Researcher: The target is a metal-binding protein from Cyanophyceae: MSKHILFVCKSCNSVHSDGIDYEKAEGTVLLNQLLNLYQNWSHQDELDIHPIGCLWTCSRPCSVAFSGTNKATYLFTKVPAAAAAALLQFSQLYLASKDGNIPWKQFPEVLQSAEVAKIPSV

The starting binder is an antibody Fv: VH: QVQLVQSGAEVKKPGASVKVSCKASGYTFTDHDMNWVRQATGQGLEWMGWMNLDQGYTGYAQKFQGRVTMTRNTSISTAYMELSSLRSEDTAVYYCARTLGQNPKVTVFAMAVWGQGTTVTVSS VL: QSVLTQPPSVSAAPGQKVTISCSGSSSNIGSVKVYWYQQLPGTAPKLLIYSDNKRPSGIPDRFSGSKSGTSATLGITGLQTGDEADYYCGTLDISGGVSVVFGGGTKLTVL

A model of the two together, with the target as the first chain:
Amino acid sequence: MSKHILFVCKSCNSVHSDGIDYEKAEGTVLLNQLLNLYQNWSHQDELDIHPIGCLWTCSRPCSVAFSGTNKATYLFTKVPAAAAAALLQFSQLYLASKDGNIPWKQFPEVLQSAEVAKIPSV
Amino acid sequence: QVQLVQSGAEVKKPGASVKVSCKASGYTFTDHDMNWVRQATGQGLEWMGWMNLDQGYTGYAQKFQGRVTMTRNTSISTAYMELSSLRSEDTAVYYCARTLGQNPKVTVFAMAVWGQGTTVTVSS
Amino acid sequence: QSVLTQPPSVSAAPGQKVTISCSGSSSNIGSVKVYWYQQLPGTAPKLLIYSDNKRPSGIPDRFSGSKSGTSATLGITGLQTGDEADYYCGTLDISGGVSVVFGGGTKLTVL
């Protein structure tokens, strides 16, 4: 088991004011695109993608969390379903960091526009 | 037995559109992504875009955004690429190419099975 | 200009060894597994190497791949006249979303 995990809420779905009932939740769409890209990612053995049913942020889809041993934890909410590449770019920054501290200016643009909470390591 | 068979050669005038078909056989059509790649005479490979054939999501190369449309008909295992507003520099061989591996969770994004190619000539 | 840089041509005698380089960046070769294609004259490309160094069924072990940093290398030993072809490296680029990128191709001549 690697010491780095990207949690992806697979159940999260936007409230759609247009009344359209989407076949799959936005979190599942993001997860599937991310897993496909991950199979081709050179660092796949250094970070696990862990689907999860609820991150208690489902009112702000999509939600993901980066966690690693002795590193700060990042919770992102309002992540677009199309952001799989940005999540891998951040994963590379996260893997390369000593303690999980990543300057906001280095975030992929799509994640600069998302909402983020940083939880210091203990 | 796994095979991609493309539609025949096309000659078009500038400003027209072309739609190339790619019929798959010998495997479950929706288990693999489909790519479209073109190659002008004596030139390298140029990726145009891909499509997830199960759910219909597409990703187009920036160069072709707004001119290319990729579709499929799953009931006849056929993928399509349509390129509009043709120019002479669009003269090329157009290939469909299927990804290696099966199902979305273990698909390697390498292009393992290629169609025979469709020559599109754009001339006035 | 191609995103991945390959030499335009290489040549060697039958039975010899040749390598073909492919140079990219941290957003492609440095992040994503590399694949190689062989295109014989007048034919569609054929997958030769995937996941940096793996061969599909039917590809002989005299074809090999390797990767270091932002560069990849295709190696061919025991060259045969039937190996005369164009060789392309390919990968994904993740800098602005996901796109497939190719090298410009390398023409191998067996003299």
């Amino acid at each position: 088991m690697s010491k780095h995990i990207l949690f992806v809420c697979k159940s999260c779905n936007s409230v759609h004011s247009d009344g359209i009932d989407y076949e799959k939740a936005e979190g599942t769409v993001l997860l599937n695109q991310l897993l496909n890209l991950y199979q081709n990612w050179s660092h796949q053995d250094e970070l696990d993608i862990h689907p999860i049913g609820c991150l208690w942020t489902c009112s702000r889809p999509c939600s993901v969390a980066f966690s690693g041993t002795n590193k700060a934890t990042y919770l992102f909410t309002k992540v677009p379903a199309a952001a799989a590449a940005a999540l891998l770019q951040f994963s590379q920054l996260y893997l390369a960091s000593k303690d999980g501290n990543i300057p906001w200016k280095q975030f992929p643009e799509v994640l600069q526009s998302a909402e983020v909470a940083k939880i210091p390591s203990v | 037995q796994v095979q991609l068979v493309q539609s025949g050669a096309e000659v078009k005038k500038p400003g027209a559109s072309v739609k190339v078909s790619c019929k798959a056989s010998g495997y479950t059509f929706t288990d693999h992504d489909m790519n479209w790649v073109r190659q002008a005479t004596g030139q390298g490979l140029e990726w145009m875009g891909w499509m997830n054939l199960d759910q219909g999501y597409t990703g187009y190369a920036q160069k072709f955004q707004g001119r290319v449309t990729m579709t499929r008909n799953t009931s006849i295992s056929t993928a399509y690429m349509e390129l509009s507003s043709l120019r002479s520099e669009d003269t090329a061989v157009y290939y469909c190419a299927r990804t290696l591996g099966q199902n979305p969770k273990v698909t390697v994004f390498a292009m393992a099975v290629w169609g025979q190619g469709t020559t599109v000539t754009v001339s006035s | 200009q191609s995103v991945l840089t390959q030499p335009p041509s290489v040549s060697a005698a039958p039975g010899q060894k040749v390598t073909i380089s492919c140079s990219g960046s941290s957003s492609n070769i440095g992040s994503v597994k590399v694949y190689w294609y062989q295109q014989l004259p007048g034919t569609a490309p054929k997958l030769l190497i995937y996941s940096d160094n793996k061969r599909p069924s039917g590809i002989p072990d005299r074809f090999s791949g390797s990767k270091s940093g932002t560069s990849a290398t295709l190696g061919i030993t025991g060259l045969q006249t039937g190996d005369e072809a164009d060789y392309y490296c390919g990968t994904l680029d993740i800098s602005g979303g996901v796109s497939v990128v190719f090298g410009g191709g390398t023409k191998l001549t067996v003299l």

Where do they meet?

Modeller: The site is mostly helical. It spans target V29 to N40, the loop residues W41 and S42, and Q44, with a second stretch from A85 to Q92. Numbering is sequential along each chain, and binder residues are marked VH or VL. All structures and outcomes here are computed, so experiments could show something different.

Researcher: The first trial is S to W at VL position 31, in CDR-L1. The serine hydrogen-bonds to target Q92 and, through its backbone, to target S42. True or false: this variant binds less tightly than the start.

Modeller: True, it is predicted to bind far less tightly. No reliable bound structure emerges. Tryptophan is probably too bulky for a spot where the two backbones meet.

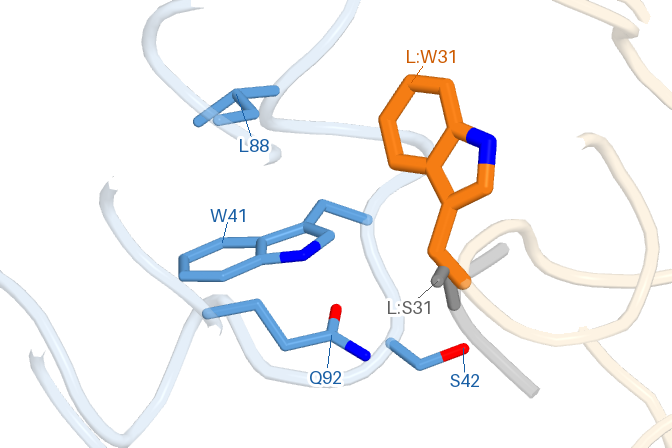
S to W at VL position 31, with the old side chain gray, the new one orange, and target W41, S42, L88 and Q92 blue. In every panel, a dashed line is a polar contact in that particular model; some don't hold up in repeat predictions, and the text doesn't count them.

Researcher: Back on the start, take F to N at VH position 109, in CDR-H3, with K to H at VL position 33, in CDR-L1. Both old residues rest against target N40 and bond to it through their backbones. The lysine also hydrogen-bonds to target Q44 and the Q39 backbone. Does the pair weaken binding?

Modeller: Yes, greatly, according to the prediction. The variant cannot be placed with confidence, and this trial alone cannot apportion the blame.

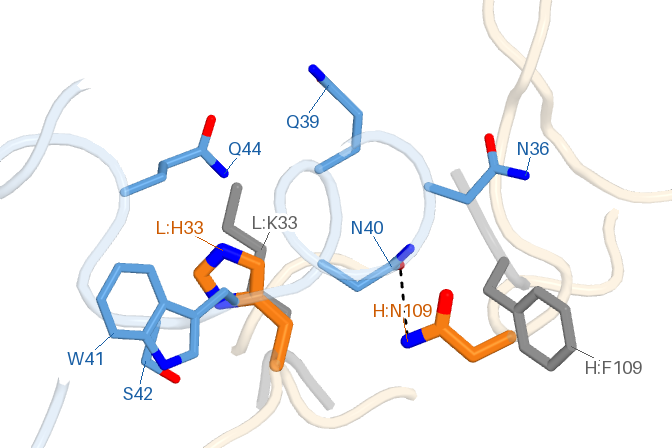
K to H at VL position 33 and F to N at VH position 109, with target N36, Q39, N40, W41, S42 and Q44.

Researcher: Next are S to V at VL position 31 and S to H at VL position 95, a CDR-L3 residue that grazes target Q89. Is this variant going to bind worse?

Modeller: Yes, the prediction is far worse, with no dependable pose. Valine lacks a hydroxyl for target Q92, though the histidine could also contribute.

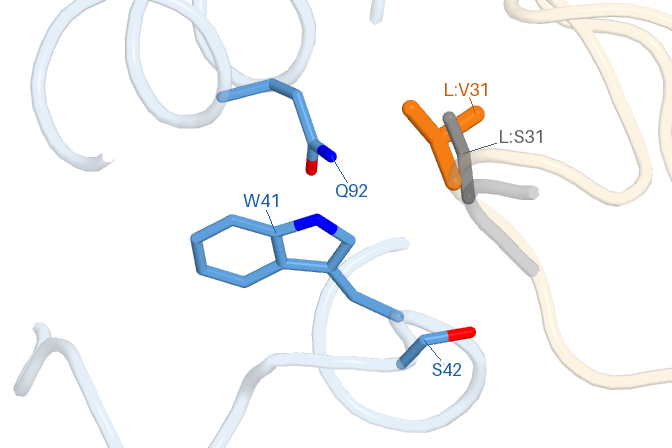
S to V at VL position 31, with target W41, S42 and Q92.

Researcher: VL V32, in CDR-L1, lies against target N40, and its backbone bonds to target S42. Good or bad for binding: V to A at position 32?

Modeller: Neither, as predicted binding is about the same. The backbone bond survives, the packing against target N40 goes, and VL L92 gains contact with target L37. Valine's packing seems either modest or easily offset. The start remains the running best.

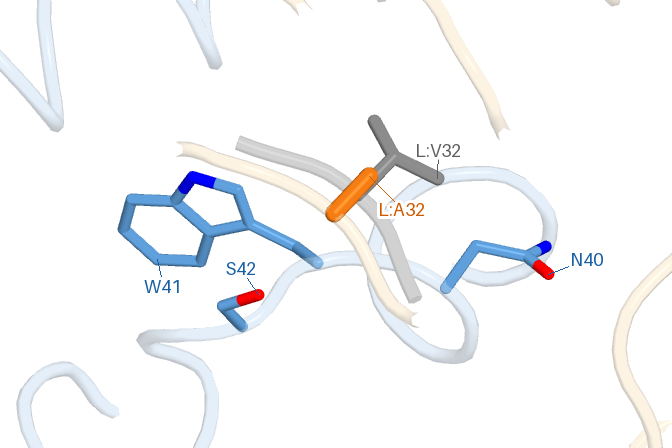
V to A at VL position 32, with target N40, W41 and S42.

Researcher: K to L at VL position 33 replaces the lysine touching target Q39, N40 and Q44. Is that an improvement?

Modeller: No, a predicted regression, and the new contacts are uncertain. Leucine is shorter and has no amino group, so it presumably loses the side-chain hydrogen bonds.

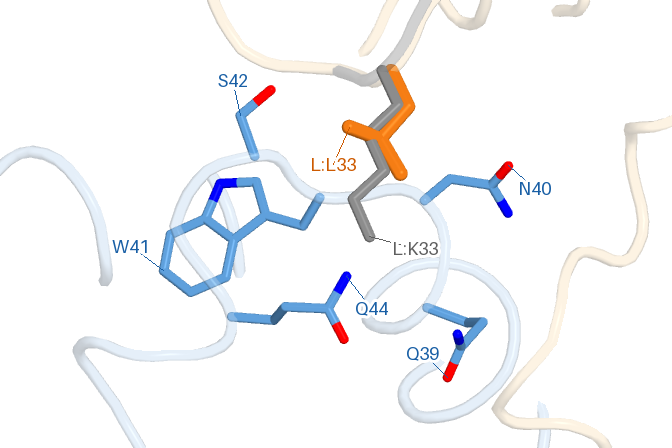
K to L at VL position 33, with target Q39, N40, W41, S42 and Q44.

Researcher: Now S to R at VL position 31, beside target S42 and Q92, with G to V at VL position 97, a CDR-L3 residue without lasting target contact. True or false: this binds less tightly than the running best.

Modeller: True, modelled binding is far weaker, with no clear docking. Arginine may crowd the site, or losing glycine may strain CDR-L3.

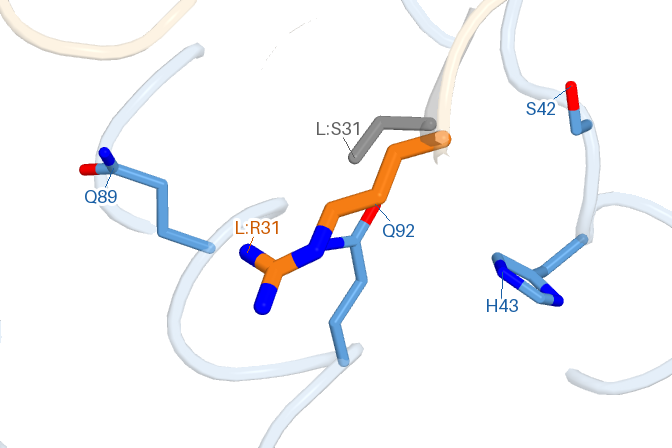
S to R at VL position 31, laid onto the earlier design's pose, with target S42, H43, Q89 and Q92.

Researcher: Does K to H at VL position 33, facing target Q39, N40 and Q44, weaken binding by itself?

Modeller: Yes, predicted binding falls sharply, and the pose is unresolved. Histidine probably cannot match lysine's reach. This mutation is enough to account for the earlier loss alongside VH N109, whose own effect stays unknown.

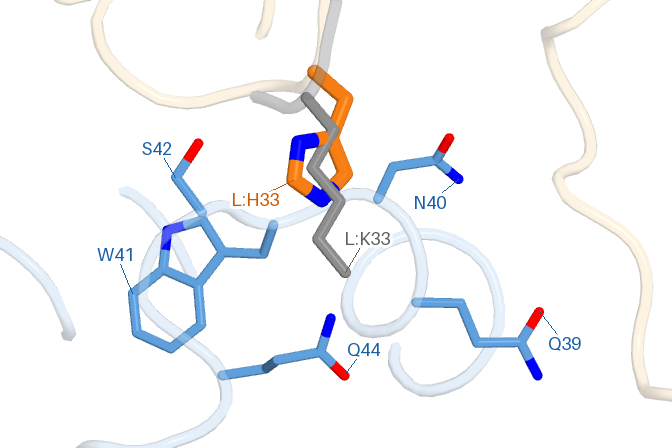
K to H at VL position 33, with target Q39, N40, W41, S42 and Q44.

Researcher: S to R at VL position 31 returns, with V to Y at VL position 98, where the CDR-L3 valine touches target L37. Is this variant going to bind worse?

Modeller: Yes, far worse in the prediction, without a trustworthy complex. Either larger side chain could clash. Every variant lacking VL S31 fares badly, although only the tryptophan trial isolates that position.

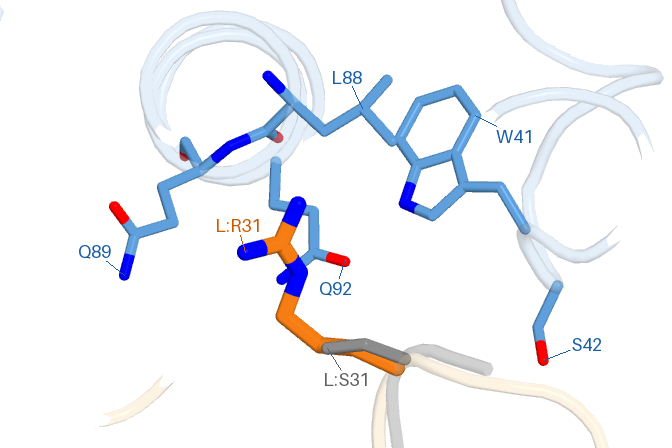
S to R at VL position 31, laid onto the earlier design's pose, with target W41, S42, L88, Q89 and Q92.

Researcher: VH P104, in CDR-H3, has no consistent contact with the target. Good or bad for binding: P to E at position 104?

Modeller: Bad, by the prediction, so the start still stands. No firm pose results, and the contacts do not explain the loss. Added charge or a changed loop shape might be responsible.

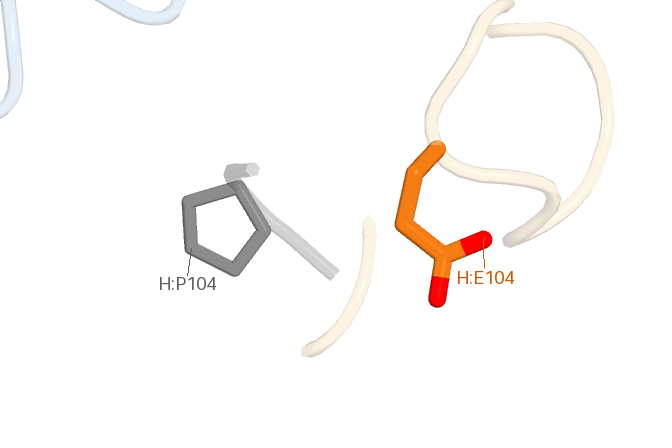
P to E at VH position 104, laid onto the earlier design's pose, with no target residue close enough to draw.

Researcher: Does P to Y at VH position 104, together with F to N at VH position 109, the residue against target N40, represent an improvement?

Modeller: Yes, a predicted improvement, and both mutations enter the running best. VH Y104 lies against target N32 and N36, with a backbone bond to the latter. VH N109 keeps the contacts with target N40. Elsewhere, VH T107 reaches target Q39 and VL I94 reaches target A85. Tyrosine's broad ring plausibly covers more of the helix, but neither mutation is tested alone.

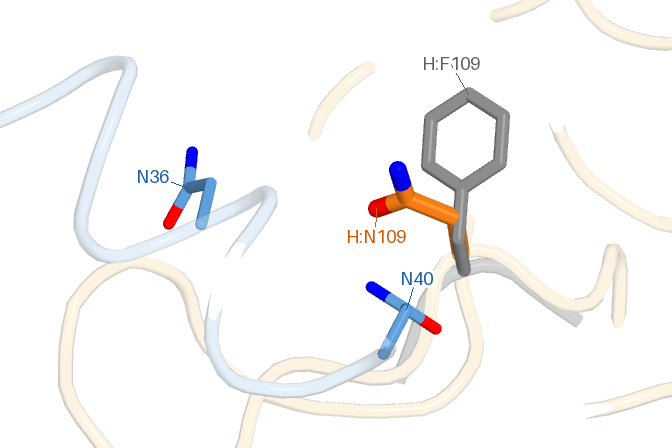
F to N at VH position 109, with target N36 and N40.

Researcher: From there, take Y to F at VH position 104, against target N32 and N36, and V to L at VL position 98, against target L37 and A85. True or false: this binds less tightly than the running best.

Modeller: True, it is expected to bind far less tightly, and its placement is unclear. The tyrosine hydroxyl may suit those polar surroundings, or leucine may fit poorly where valine sits. The trial cannot distinguish these.

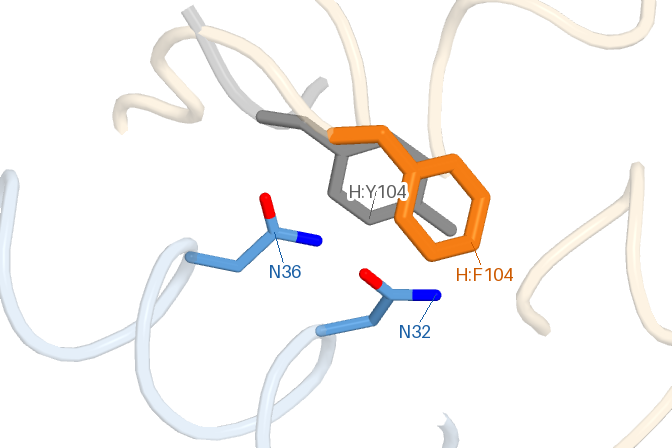
Y to F at VH position 104, laid onto the earlier design's pose, with target N32 and N36.

Researcher: VH T107, in CDR-H3, hydrogen-bonds to target N36 and nestles against target N36 and Q39. Does T to N at position 107 weaken binding?

Modeller: No, it strengthens predicted binding and is carried forward. The asparagine stays against target N36 and gains a backbone bond to target N40. Threonine's hydrogen bond and its contact with target Q39 go, as does VH N109's packing against target N40. The loop may sit better along this amide-rich helix, though the contacts alone show no obvious net gain.

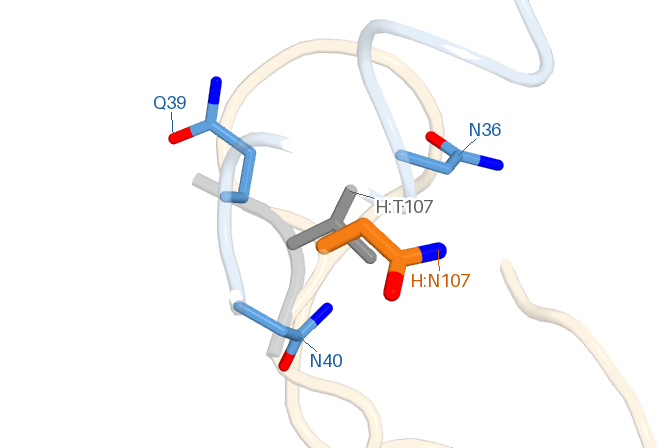
T to N at VH position 107, with target N36, Q39 and N40.

Researcher: VL I94, in CDR-L3, touches target L37, A85 and Q89, with a backbone bond to that glutamine. Is I to W at position 94 going to make binding worse?

Modeller: No, predicted binding is about equal, so the running best keeps isoleucine. Tryptophan retains the backbone bond and packs against target W41 and L88 instead. VH K105 gains a backbone bond to target Q39, while VH N107 and VL S95 lose theirs to target N40 and Q89 respectively. It looks like an even trade.

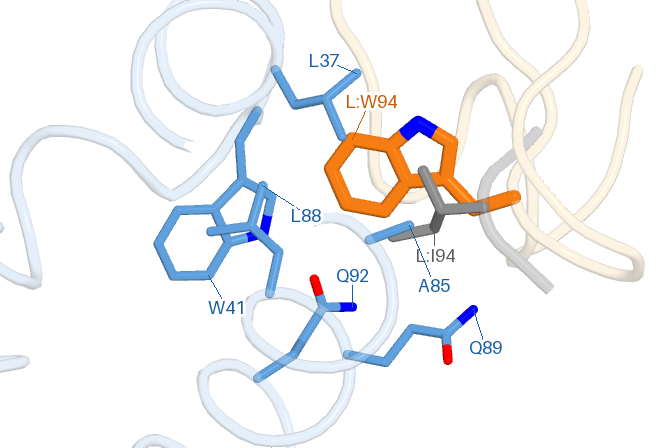
I to W at VL position 94, with target L37, W41, A85, L88, Q89 and Q92.

Researcher: Good or bad for binding: I to N at that same VL position 94?

Modeller: Bad, with a large predicted loss and no convincing pose. A small polar amide probably cannot replace the hydrophobic packing that isoleucine or tryptophan supplies.

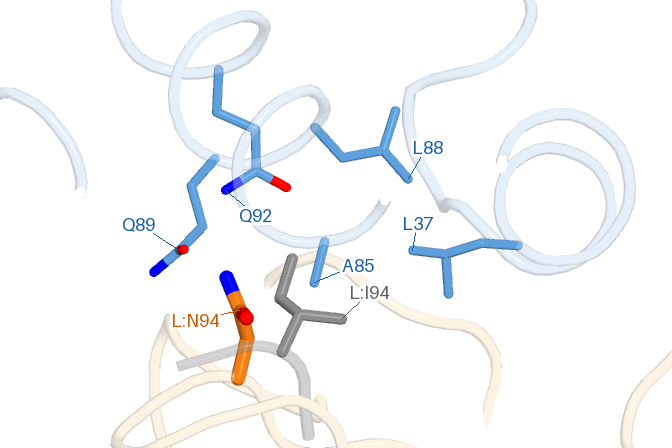
I to N at VL position 94, laid onto the earlier design's pose, with target L37, A85, L88, Q89 and Q92.

Researcher: Now I to W at VL position 94 comes with Y to H at VL position 35, whose CDR-L1 tyrosine hydrogen-bonds to target N40. Is this an improvement?

Modeller: No, a computed regression. VL H35 makes no stable target contact, VH N103 and Y104 lose bonds to target N36, and VH Y57 leaves target Q33. That apparently outweighs broad packing by VL W94 and new contacts from VL G30 and K33 to target Q92 and W41 respectively. Since tryptophan alone is about neutral, histidine is the likely cause, perhaps being too short to reach target N40.

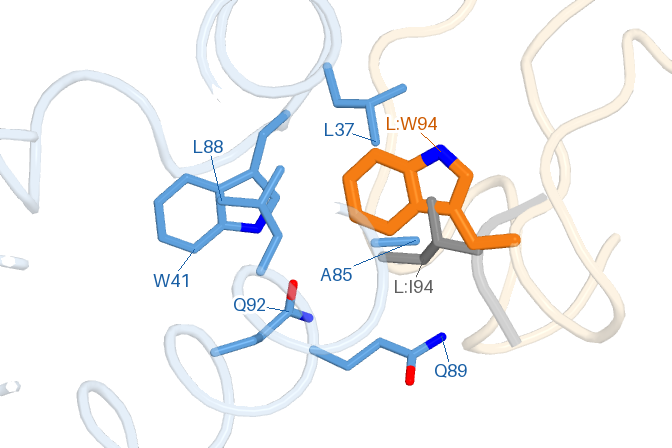
I to W at VL position 94, with target L37, W41, A85, L88, Q89 and Q92.

Researcher: Take I to W at VL position 94 with V to F at VL position 32, where valine contacts target N40 and S42. True or false: this binds less tightly than the running best.

Modeller: False; it is predicted to bind more tightly, and both mutations are kept. VL F32 preserves valine's contacts and adds packing against target W41. VL W94 lies against target L88, Q89 and Q92, though it and VL S95 lose their backbone bonds to target Q89. As tryptophan alone changes little, phenylalanine probably makes the difference through aromatic packing, possibly with the tryptophan's help.

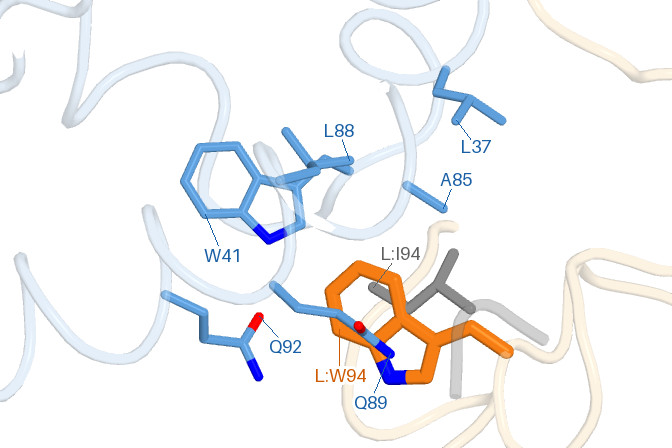
I to W at VL position 94, with target L37, W41, A85, L88, Q89 and Q92.

Researcher: Which design ranks highest overall?

Modeller: That one, with predicted binding far better than the start's. It carries VH Y104, N107 and N109, plus VL F32 and W94: VH: QVQLVQSGAEVKKPGASVKVSCKASGYTFTDHDMNWVRQATGQGLEWMGWMNLDQGYTGYAQKFQGRVTMTRNTSISTAYMELSSLRSEDTAVYYCARTLGQNYKVNVNAMAVWGQGTTVTVSS VL: QSVLTQPPSVSAAPGQKVTISCSGSSSNIGSFKVYWYQQLPGTAPKLLIYSDNKRPSGIPDRFSGSKSGTSATLGITGLQTGDEADYYCGTLDWSGGVSVVFGGGTKLTVL

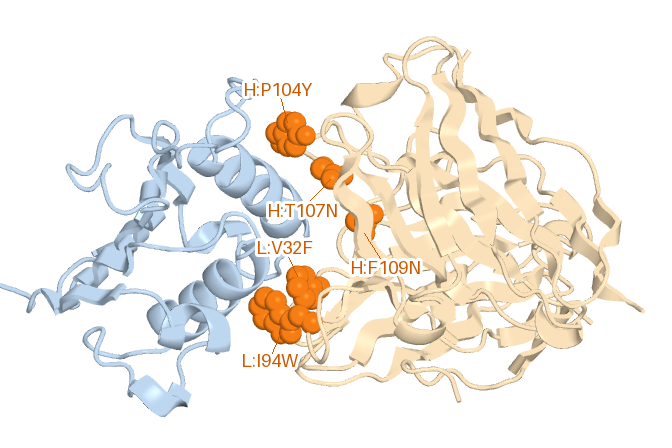
The whole final complex, with the target pale blue, the binder pale orange, and side chains that differ from the start as orange spheres.

Researcher: What does this target want from a binder?

Modeller: The predictions favor a CDR-L1 that meets target N40 and S42 backbone to backbone, with a small polar serine at VL 31, a long hydrogen-bonding lysine at VL 33 and tyrosine at VL 35. They favor hydrophobic bulk around target W41 and L88, best supplied by VL F32 and W94 together, while VL V98 covers target L37. Along target N32 to N40, they favor asparagine at VH 107 and the pairing of VH Y104 with N109.

They argue against bulk at VL 31, leucine or histidine at VL 33, histidine at VL 35, asparagine at VL 94, glutamate at VH 104, and VH F104 combined with VL L98.